The target is a thioredoxin family protein from the TACK group.

Target sequence: MRGALEVVLFSKRGCHLCEPVEAEIRSTAIIGTGLTVVDIDEDSVLHDKYWLRIPVVRVEGEDVFEAKMMDQEGEWKNRLAHILGW

Starting binder: SLSKKIKRLYKKLMKKMMKMMKKQGGKKLSKKQAKKALDELAAEQGLSDSDSNDLAQLIRPYVNPNQ

Every structure and outcome here is computed, and none comes from a binding experiment.

## Mutant 1: N53K+R60Q

Binder N53 packs against target G14 and C15 and hydrogen-bonds to the G14 backbone. Binder R60, also in helix 3, rests on target A67 and forms a salt bridge with D71.

The calculation strongly disfavors the pair, and no reliable pose emerges. Lysine may be too long for that loop, and glutamine cannot form a salt bridge, but the two effects can't be separated.

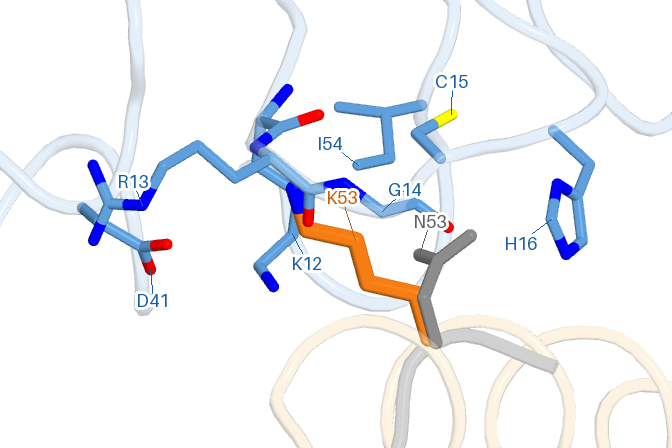
N53K laid onto the earlier design's pose near target G14 and C15, with the old side chain gray, the new one orange and target residues blue. The close-ups each come from a single predicted structure, whose polar contacts are dashed; the description keeps to bonds found in a majority of the models.

## Mutant 2: Q57N

In binder helix 3, Q57 leans on target L17 and hydrogen-bonds to the I54 backbone.

Predicted binding is essentially unchanged, so the starting design stays. The shorter asparagine only grazes both residues, suggesting that these contacts contribute little.

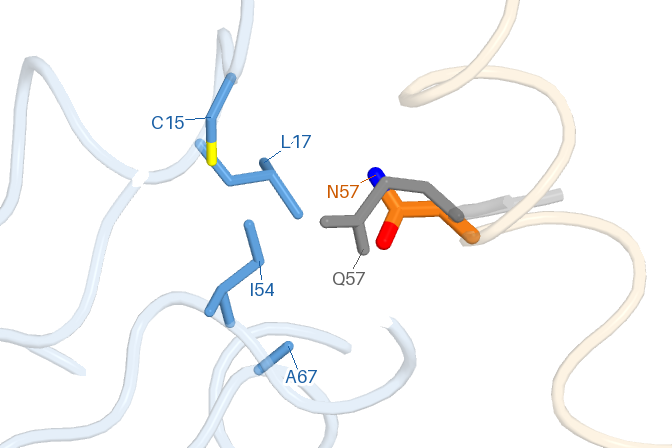
Q57N beside target L17 and I54.

## Mutant 3: S50L+Q57S

Binder S50, in helix 3, hydrogen-bonds to target H16, while Q57 contacts target L17 and I54.

This mutant scores far below the starting design and has no trustworthy placement. Leucine adds bulk and removes a hydrogen-bonding group, a plausible cause, though serine at 57 could also contribute.

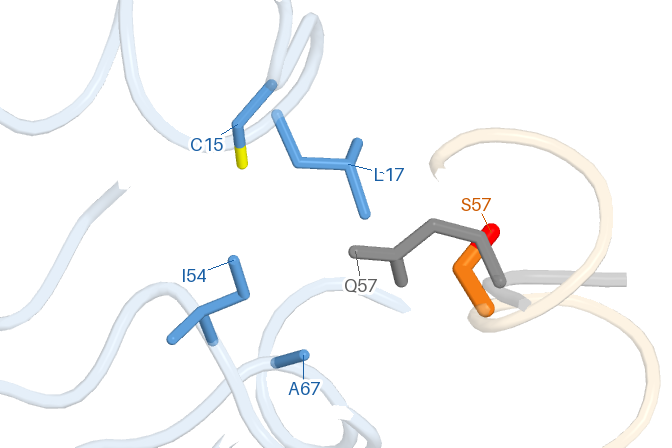
Q57S beside target L17 and I54.

## Mutant 4: K31H+Q57N

K31, in binder helix 2, only brushes target D48, W51 and L52. Q57 again starts out against target L17 and I54.

The calculation shows no real preference, and neither swap is kept. H31 packs on target L52, while N57 skims L17. Binder K35 gains bonds to target H47 and D48, and binder D49 meets target R13, without any net benefit.

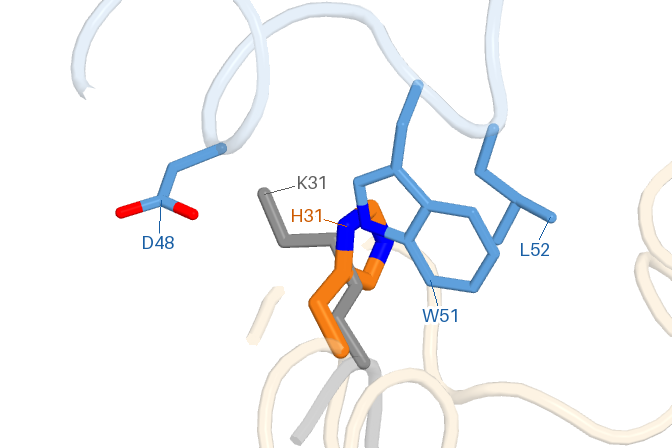
K31H near target D48, W51 and L52.

## Mutant 5: S50D+R60Q

These swaps replace the serine bonded to target H16 and the arginine that contacts target A67 and D71.

Predicted binding is much weaker, with no dependable pose. Both swaps make the binder more negative, which may suit the nearby target acids poorly. R60Q now appears in two heavy losses, but always with a partner.

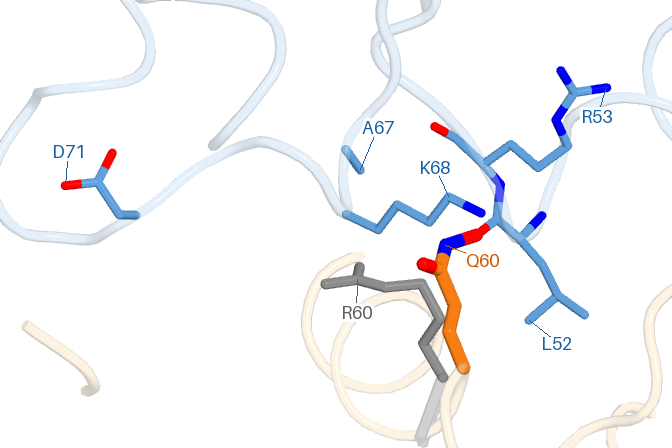
R60Q near target A67 and D71.

## Mutant 6: N66Y

N66 sits in the binder's C-terminal loop and has no lasting contact with the target.

The swap is favored by the calculation and gives the best design so far. Y66 packs on target R53 and hydrogen-bonds to E66 and K68. Binder P65 also settles on target R53, and binder K31 forms a salt bridge with target D48. Tyrosine probably fits because its ring can lie along an arginine while its hydroxyl reaches polar neighbors.

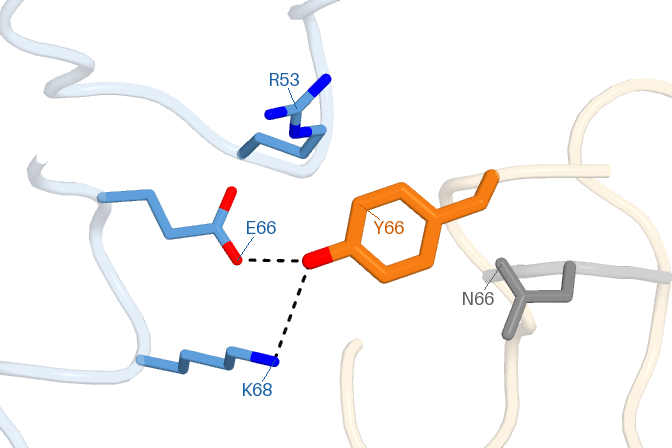
N66Y with target R53, E66 and K68.

## Mutant 7: D54E

D54, in binder helix 3, hydrogen-bonds to target H16 in the starting model.

The mutant scores level with the best design so far, so D54 stays. The longer glutamate finds no stable partner, which suggests that this bond is dispensable.

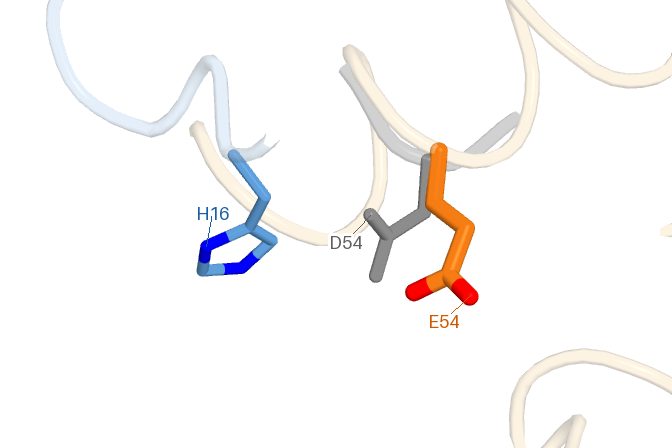
D54E near target H16.

## Mutant 8: K31S

Binder K31 now has a salt bridge with target D48 and a hydrogen bond to its backbone.

Predicted binding is stronger, and S31 is carried forward alongside Y66. Serine keeps the backbone bond and adds one to target W51. Meanwhile, binder K35 picks up target H47 and D48. The small hydroxyl likely suits the spot beside the tryptophan, while the other lysine takes over the charge pairing.

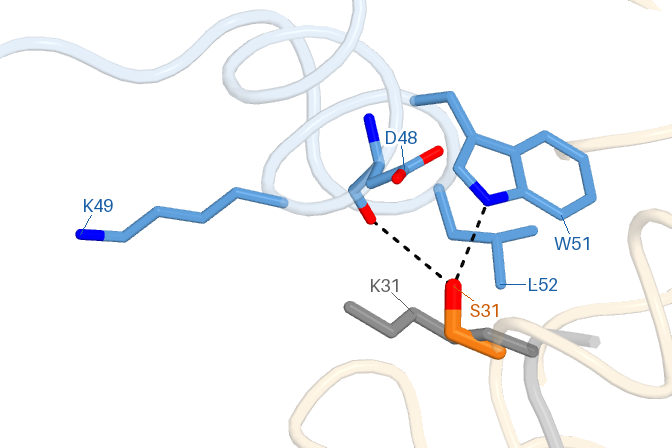
K31S with target D48 and W51.

## Mutant 9: K35Q

From binder helix 2, K35 packs on target W51, hydrogen-bonds to H47 and forms a salt bridge with D48.

The swap scores below the best design so far and is dropped. Glutamine preserves the H47 and W51 contacts but loses the salt bridge, so the positive charge appears to matter.

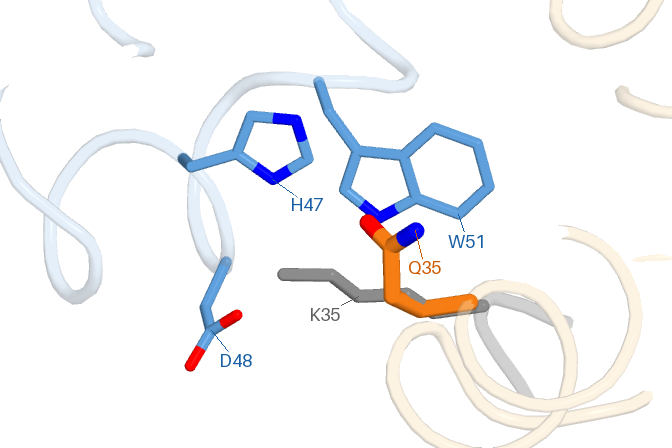
K35Q with target H47, D48 and W51.

## Mutant 10: Y66N

This swap restores the original asparagine where binder Y66 lies on target R53 and hydrogen-bonds to E66.

The reversal is heavily disfavored, and Y66 stays. N66 holds no steady contact, binder P65 comes off target L52 and R53, and binder R60 stops packing on L52. The tyrosine seems to anchor this whole end of the binder.

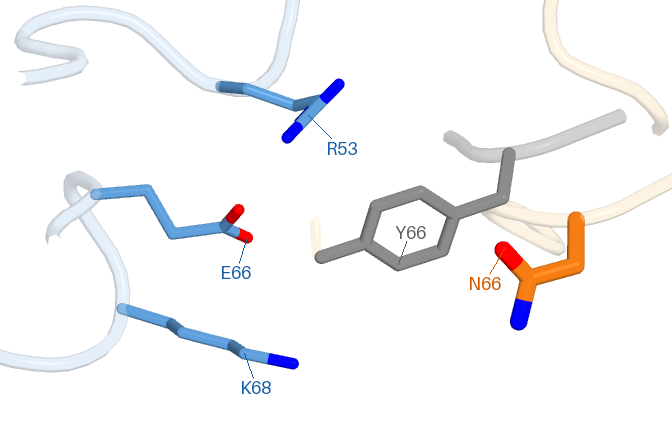
Y66N near target R53, E66 and K68.

## Mutant 11: K35R+V63L

Binder K35 contacts target H47, D48 and W51, and V63, in the binder's C-terminal loop, packs on target L52.

The pair scores far below the best design so far and yields no convincing pose. Both swaps preserve chemical character while adding size, so crowding is possible, but neither can be singled out.

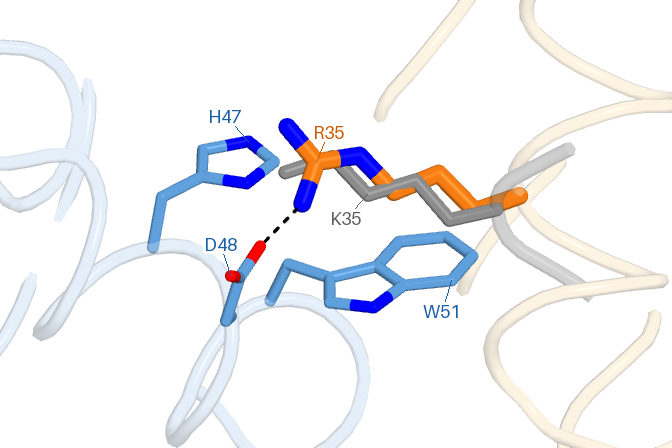
K35R near target H47, D48 and W51.

## Mutant 12: N53S+Q57N

Binder N53 packs on target K12, G14 and C15 and hydrogen-bonds to the R13 and G14 backbone. Q57 retains its contacts with target L17 and I54.

The calculation favors this mutant, and both swaps join the best design so far. S53 keeps just the G14 bond, and N57 hardly reaches L17. Binder R60 trades its packing on target L52 and its D71 salt bridge for a hydrogen bond to the L52 backbone.

Smaller side chains may let helix 3 sit more comfortably. Q57N was neutral in an earlier background, which hints at N53S, but serine is never tested alone.

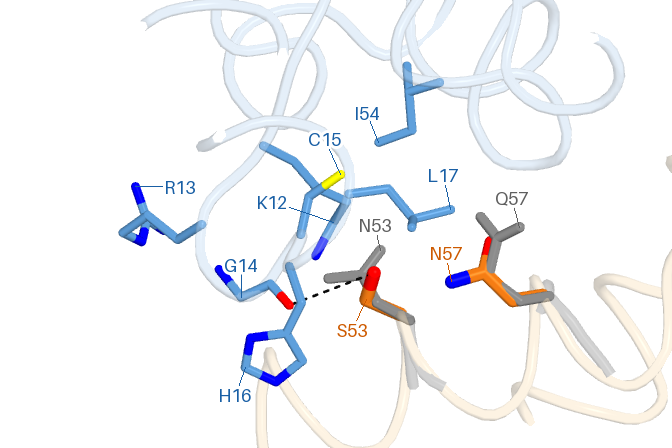
N53S+Q57N with target G14, C15, L17 and I54.

## Mutant 13: K35F+S53D

Binder K35 bridges to target D48 while touching H47 and W51, and binder S53 bonds to the target G14 backbone.

Predicted binding is far weaker, and both swaps are discarded. F35 packs on target H47 and W51 without the lysine's polar bonds. D53 packs on target G14 and C15 and bonds to the H16 backbone. Binder P65 leaves target L52, and relieving a like-charge approach between binder D49 and target D41 doesn't compensate. The lost salt bridge echoes K35Q, though D53 may share the blame.

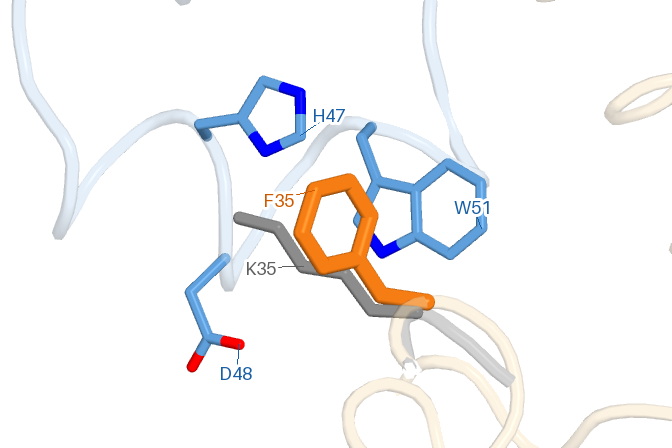
K35F with target H47, D48 and W51.

## Mutant 14: R60S

Binder R60 now hydrogen-bonds to the backbone of target L52.

On its own, this swap is sharply disfavored, so arginine stays. Serine makes only glancing contact with L52 and is probably too short to supply the bond. The R60Q losses also fit a need for arginine's reach or charge.

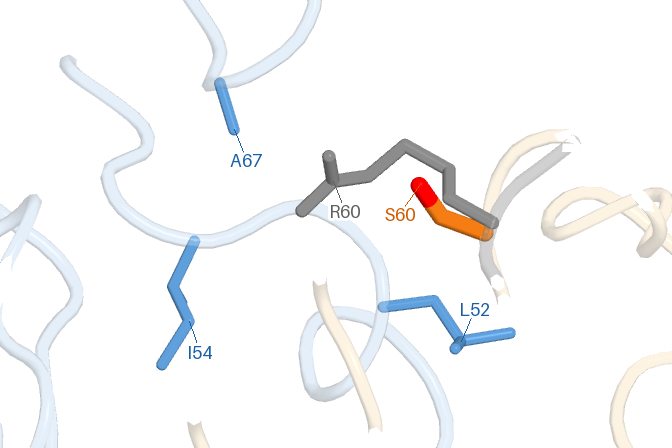
R60S near target L52.

## Mutant 15: A34N

A34, in binder helix 2, packs against target W51.

The mutant falls far below the best design so far, and its pose is uncertain. A larger, polar side chain likely fits poorly where a methyl group meets the ring, and asparagine is also a poorer helix former.

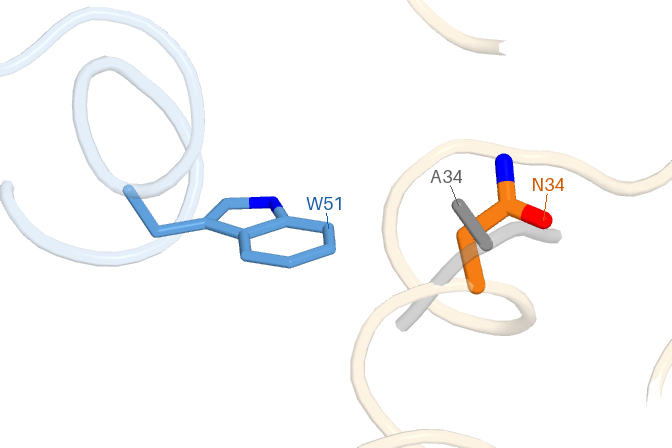
A34N beside target W51.

## Mutant 16: L38F+D54Y

L38, in binder helix 2, packs on target W51, while binder D54 by now scarcely touches target H16.

Predicted binding holds about steady, and neither swap is adopted. F38 packs on W51 and Y54 on H16, so both rings seem tolerated, at least together.

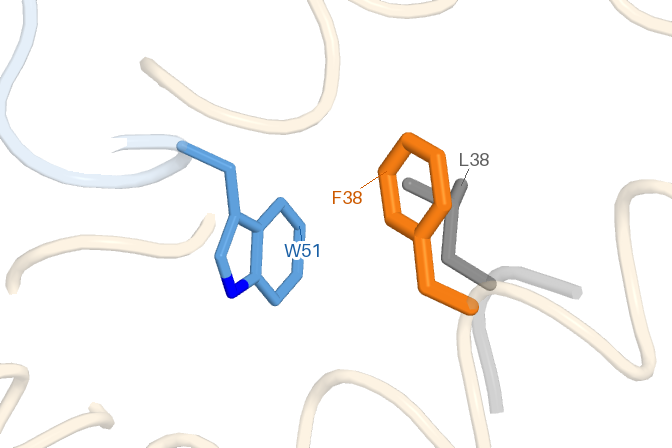
L38F against target W51.

## What the target wants from a binder

The overall best is mutant 12, carrying K31S+N53S+Q57N+N66Y. It scores far above the starting design and has a confidently predicted interface.

Final binder: SLSKKIKRLYKKLMKKMMKMMKKQGGKKLSSKQAKKALDELAAEQGLSDSDSSDLANLIRPYVNPYQ

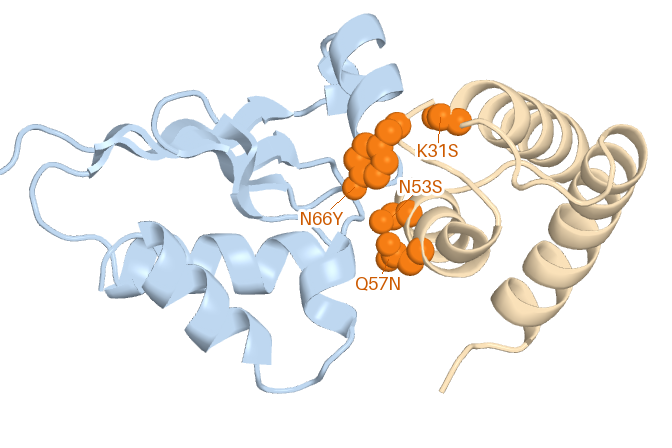
The final complex, with the target pale blue, the binder pale orange and side chains that differ from the start as orange spheres.

The predictions favor surrounding target W51 with binder A34, L38, A56 and the aliphatic stem of K35, plus a hydrogen bond from S31. Position 34 appears to need a small nonpolar residue, and 35 a lysine to pair with target D48.

Target L52 is covered by binder I59, V63 and P65, with the long R60 bonding to its backbone. Beside it, the calculation favors tyrosine at binder position 66, against target R53, E66 and K68. Near target G14 and H16, small polar residues do well at binder positions 50 and 53, although that evidence comes from paired swaps. Positions 54 and 57 seem more forgiving.

The clearest changes to avoid, by these predictions, are asparagine at 34 or 66, serine at 60 and removing the charge at 35. Extra contacts alone do not guarantee stronger predicted binding.